Engineer: What surface does the binder cover? The target is a bacteriophage protein from Burkholderiales, possibly one domain of it: MALEIDLNGHRYSIGKLSAKQQFHMSRRIAPIVPTLIPVFVRLAAGGKRISEDPGGMADVLQPLADGLAAMKDEDAEYVLDTCMQAVQRKQEHGWANIWSASQRVPMFQDIDLAVMLPLALRVITENLGPFIQGLLTSQTGSPEATQAG

The starting design is a 94-residue minibinder: HKKRKLTKKERKKIKKKYKKIFLKEYLKKYGKYLSEDFIEDVLDELMDDFDDYLEEMEVENVEEVEKSPEFKMYLKILFGFAQNYLDQVVKENQ

Here is the predicted structure of the unmutated complex.
Amino acid sequence: MALEIDLNGHRYSIGKLSAKQQFHMSRRIAPIVPTLIPVFVRLAAGGKRISEDPGGMADVLQPLADGLAAMKDEDAEYVLDTCMQAVQRKQEHGWANIWSASQRVPMFQDIDLAVMLPLALRVITENLGPFIQGLLTSQTGSPEATQAG
Amino acid sequence: HKKRKLTKKERKKIKKKYKKIFLKEYLKKYGKYLSEDFIEDVLDELMDDFDDYLEEMEVENVEEVEKSPEFKMYLKILFGFAQNYLDQVVKENQ
């Protein structure tokens, strides 16, 4: 069952990325993962999903925004595109994709960066969060790390 | 002062070293389930990201690269993501 969240008067479903999408997205965020550690730790410590309330999200969104701004433009675009592809918005009779993968634009005019960042964070935390938490507490993420001790 | 960027030859040597190390490690762990060609293709995709990372490093000499805590953390993260992907592919094939 996909995670559903309410954001700015609309309901969104947060889908699962394919293993290949997770791999390619994770490659691009790897350099900024240290910047995102406080976000992943806060989420794990709370035992709850990120709140839909805008005020509660500002402090967790800033590290993501900063991380994306530090990336090469094409990498940041890839991460956002990939995350948005996993999101649907509730309609009267079903669900609609929020993102045109072929045109790389939102399907709804009210979806801007202020909406995209919370959604992207939810996609990242739902798909990669538990793994990143396990990786950061483990000595076995790299053959060189395990060899050197 | 003494810090400089790595040369293209130095980056190529480092990439070749770690590709060999991780290929050996991943074949040991996944070779019963996944072909060597597939595992090597995964590693080849990582080598572009690795090169971009190495291009940004500034060190006094190449020996400092492997001692850098930032480098060790990056390796842990990048190749950990690859391991996560390989784990998922193995699960899908069961």

Analyst: Its second and fourth helices cover a mostly helical target patch: one stretch bearing Phe23, Arg27 and Ala30, another bearing Phe131 and Leu135. Every structure and binding outcome here is computed, with no measurement behind it.

Engineer: The first round pairs A82I and Y85I in the fourth helix. Ala82 grazes target Phe23, while Tyr85 rests against target Ala19, Lys20 and Phe23. What happens?

Analyst: Predicted binding is far weaker, with no reliable pose. Crowding at 82 or losing the broad ring at 85 could be responsible; the pair cannot separate them.

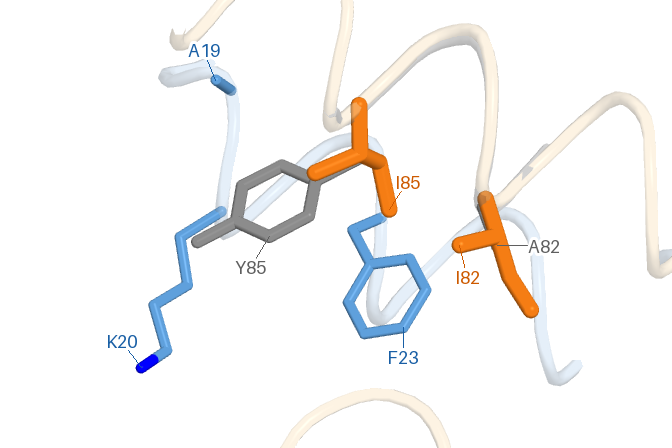
A82I and Y85I overlaid on the earlier pose near target Ala19, Lys20 and Phe23, with old side chains gray, new ones orange and target residues blue. Only one of the repeated predictions is pictured each time, with dashes for its possible hydrogen bonds; a bond that most other predictions lack is treated as absent in the text.

Engineer: What about D52S with A82Y? Asp52, in the second helix, forms a salt bridge with target Lys72, and Ala82 still brushes Phe23.

Analyst: The pair scores far below the start and yields no trustworthy pose. Serine gives up the charge and tyrosine may be too bulky, but neither is tested alone.

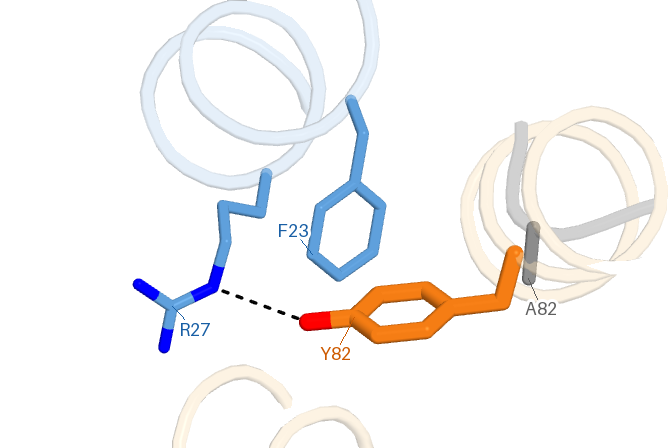
A82Y beside target Phe23 and Arg27.

Engineer: Next is I77R. Ile77, in the fourth helix, lies against target Ala30, Val33 and Pro34.

Analyst: Computed binding goes down sharply, and the binder cannot be placed with confidence. Burying a charge against those nonpolar residues is probably costly.

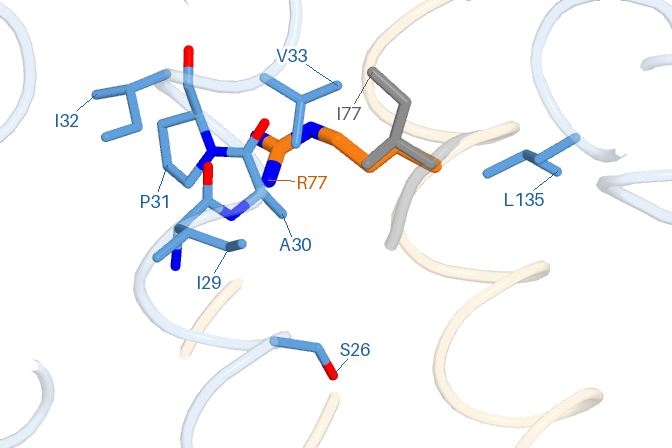
I77R overlaid on the earlier pose near target Ala30, Val33 and Leu135.

Engineer: And F81V, one turn along? Phe81 touches target Ser26, Ala30, Val33, Phe131 and Ile132.

Analyst: Predicted affinity is higher, so this becomes the working design. Val81 keeps Ser26 and Phe131 and picks up target Phe23 and Arg27, while binder Ile77 loses Pro34. The smaller side chain may let the helix settle differently in this design.

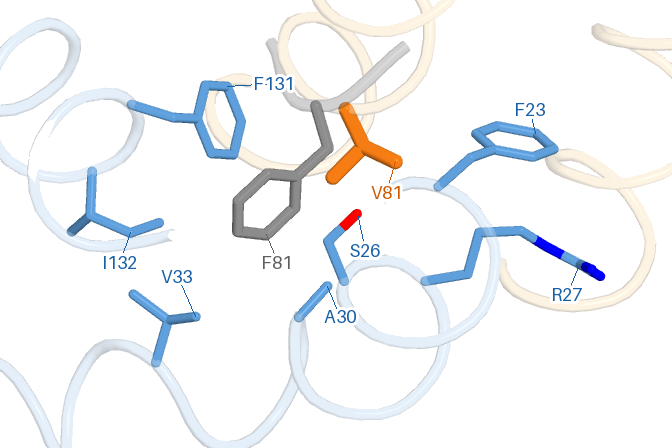
F81V among target Phe23, Ser26, Arg27 and Phe131.

Engineer: Now E45I with Y85R. Glu45, in the second helix, holds target Arg27 through a salt bridge and a backbone hydrogen bond. Tyr85 covers target Ala19, Lys20 and Phe23.

Analyst: This is far inferior by the score, with no dependable pose. Isoleucine cannot form the salt bridge, and arginine brings positive charge near Lys20. Either could hurt.

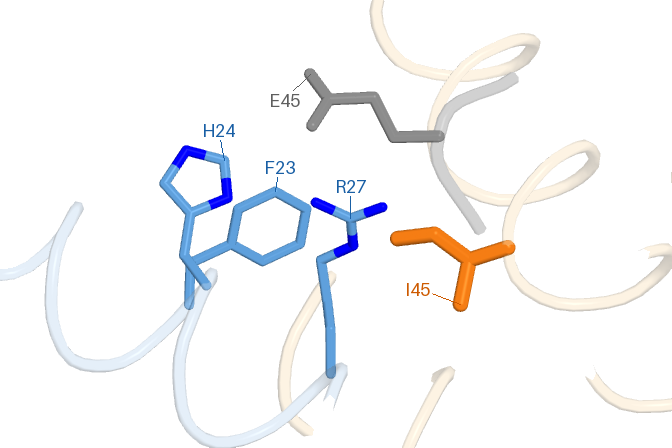
E45I overlaid on the earlier pose near target Phe23, His24 and Arg27.

Engineer: What does Y85E do alone, replacing that same ring?

Analyst: Predicted binding is much weaker. Glu85 retains only target Phe23, and contacts shift elsewhere, with binder Lys76 trading target Leu135 for Leu136. Although glutamate could in principle pair with Lys20, this spot seems to prefer a broad aromatic surface.

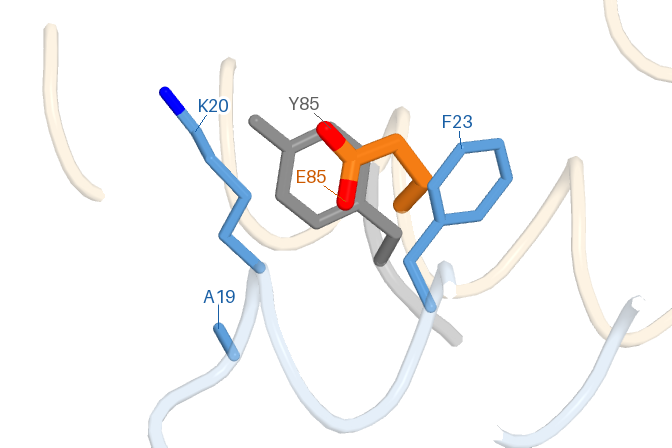
Y85E beside target Ala19, Lys20 and Phe23.

Engineer: This round combines E45P and Y74I. Glu45 pairs with target Arg27, and Tyr74, in the fourth helix, leans on target Ala30 and Pro31.

Analyst: It scores far below the working design. Pro45 scarcely reaches Arg27, Ile74 has no lasting target contact, and binder Asp49 stops packing against Arg27. Proline may also distort the helix, though the blame cannot be divided.

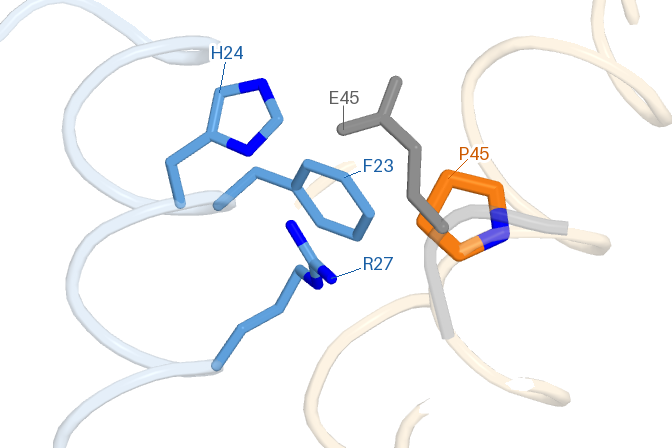
E45P near target Phe23, His24 and Arg27.

Engineer: How about K76H with N84I, both in the fourth helix? Lys76 lies against target Leu135 and hydrogen-bonds to the backbone there and at Ser138. Asn84 touches target Phe131.

Analyst: Computed binding goes down. His76 keeps Leu135 and reaches target Gln139 and Thr140 but lacks the Ser138 bond. Ile84 still meets Phe131, and binder Glu45 loses its backbone bond with Arg27. These changes do not single out a cause.

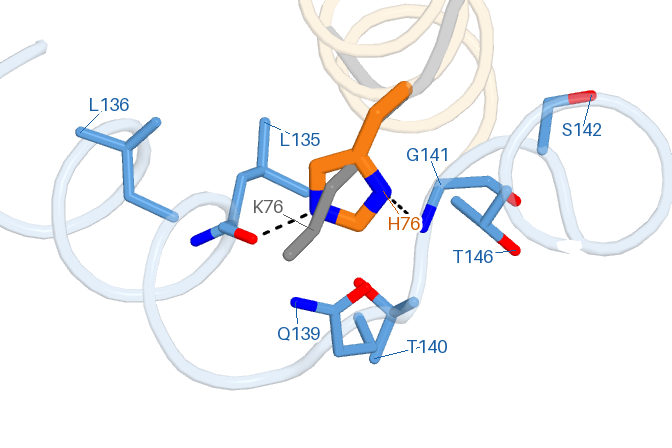
K76H near target Leu135, Gln139 and Thr140.

Engineer: Then come F50I in the second helix and E70K in the fourth. Neither old residue has a steady hold on the target.

Analyst: The pair is superior by the score, and both join the working design. Neither new residue makes steady contact either, but the pose shifts: binder Tyr53 gains target Pro31, while Lys76 stops packing against Leu135 and Val81 against Arg27. The benefit is presumably indirect, perhaps through the binder's own packing or charge, and cannot be credited to one substitution.

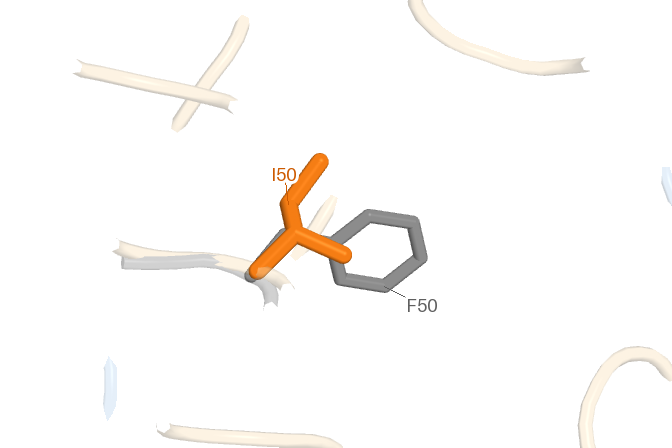
F50I, with no target residue close enough to draw.

Engineer: What of V65A? Val65, in the third helix, makes no consistent target contact.

Analyst: Predicted affinity is essentially unchanged, so valine stays. Alanine also sits away from the interface, which probably explains the indifference.

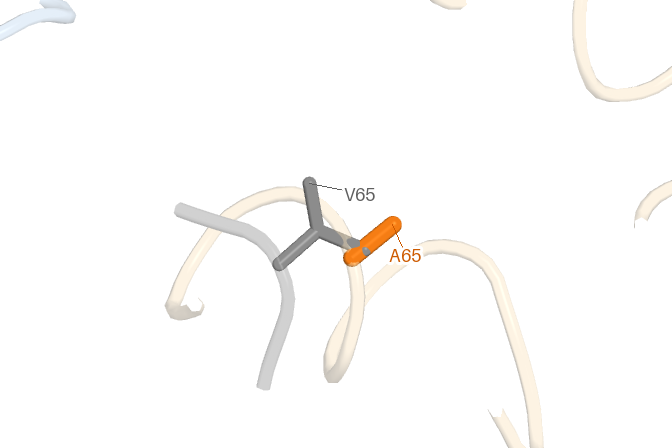
V65A, with no target residue near enough to show.

Engineer: And K76S? Lys76 still hydrogen-bonds to the target backbone at Leu135 and Ser138.

Analyst: It scores about level with the working design and is not kept. Ser76 makes no steady contact, so those bonds appear dispensable. Exposed hydrogen bonds often add little because water can replace them.

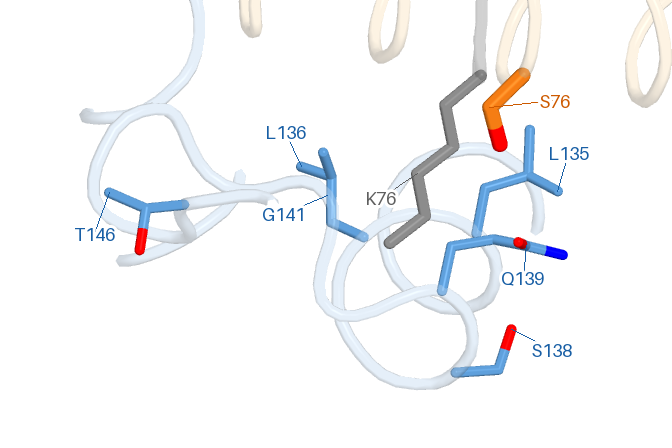
K76S near target Leu135 and Ser138.

Engineer: Next is L78P. Leu78, within the fourth helix, rests against target Arg27.

Analyst: Predicted affinity is far lower, and no credible pose emerges. Proline lacks the backbone hydrogen a helix needs, so it likely disrupts a helix carrying much of the interface, besides removing the leucine contact.

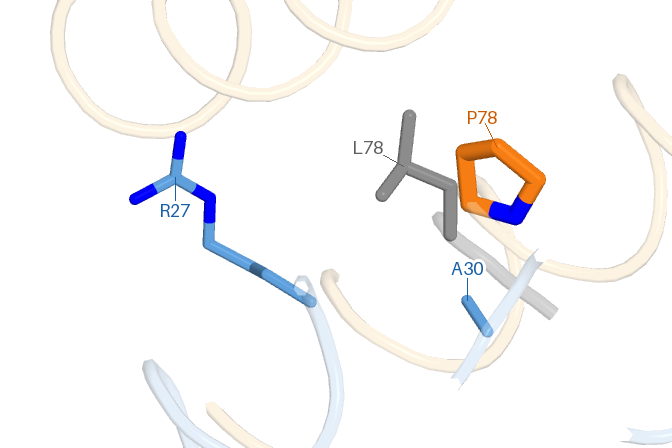
L78P beside target Arg27 and Ala30.

Engineer: What if K76M replaces the lysine that bonds to the target backbone?

Analyst: Computed binding holds about steady, and lysine stays. Met76 only skims target Leu135 and Gln139, while binder Met73 moves from target Leu136 to Pro34. As with serine, the position seems tolerant.

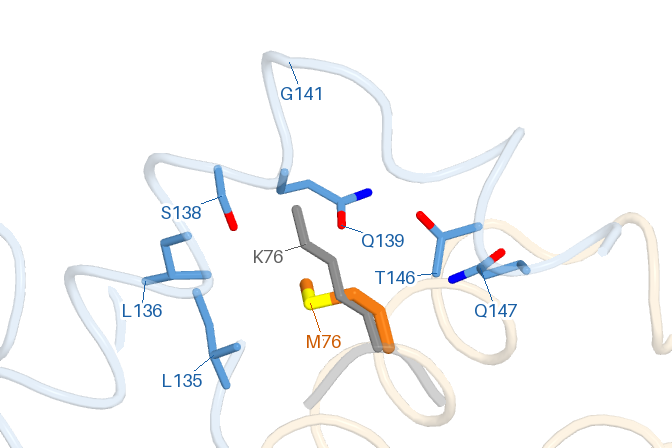
K76M near target Leu135, Ser138 and Gln139.

Engineer: V81F restores the original residue. Val81 currently touches target Phe23, Ser26 and Phe131.

Analyst: The two are about equal by the score, so valine remains. Phe81 reaches target Ser26, Ala30, Val33, Leu128, Phe131 and Ile132, yet the wider contact brings no predicted gain. Valine's earlier advantage apparently depends on the surrounding design, which now includes F50I and E70K.

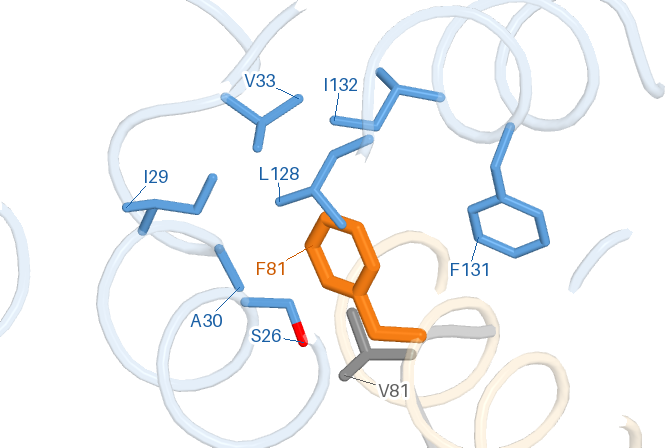
V81F among target Ser26, Ala30, Val33, Leu128, Phe131 and Ile132.

Engineer: And A82G, where the alanine just grazes target Phe23?

Analyst: Predicted binding is stronger, and the working design takes it. Gly82 also only brushes Phe23, but binder Val81 regains target Arg27 and Gln88 gains a hydrogen bond to target Gln22, while the Asp52 salt bridge to target Lys72 disappears. Glycine usually destabilizes helices, but here removing the methyl may allow a closer fit.

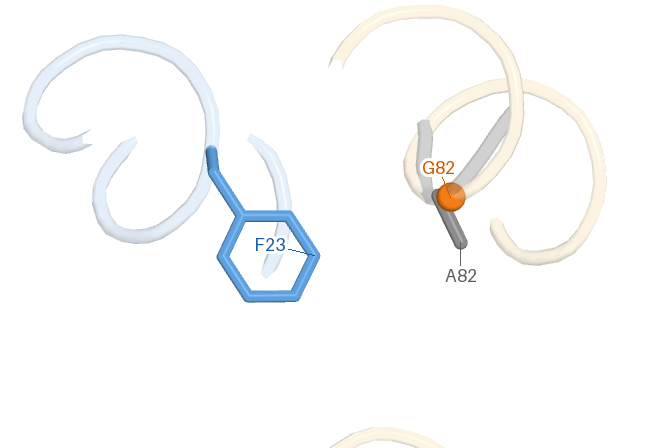
A82G beside target Phe23.

Engineer: Which design comes out best overall?

Analyst: That one, carrying F50I, E70K, F81V and A82G. It scores far above the start, with a confidently predicted interface: HKKRKLTKKERKKIKKKYKKIFLKEYLKKYGKYLSEDFIEDVLDELMDDIDDYLEEMEVENVEEVEKSPKFKMYLKILFGVGQNYLDQVVKENQ

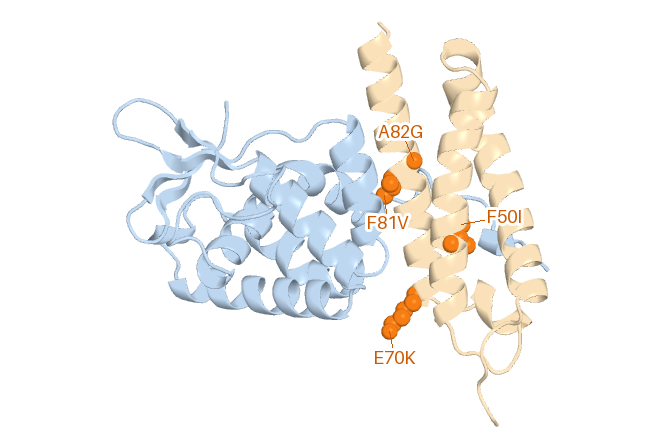
The final complex, with the target pale blue, the binder pale orange and side chains that differ from the start as orange spheres.

Engineer: So what does this target want from a binder?

Analyst: The predictions favor nonpolar cover over its helices, with acidic side chains around target Arg27. Binder Val42 and Leu46 meet target Phe23, Glu45 and Asp49 pair with Arg27, and Tyr53 and Tyr74 cover target Pro31, though none of these is tested alone. Single substitutions support a hydrophobic residue at binder position 77, facing target Ala30 and Val33, and tyrosine at 85, facing Ala19, Lys20 and Phe23. Binder position 81 accepts valine or phenylalanine against target Phe131, position 82 does best with glycine, and 76 is permissive. The predictions argue against arginine at 77, glutamate at 85 and proline in the contacting helices and, less certainly, against bulk at 82 or losing the acid at 45.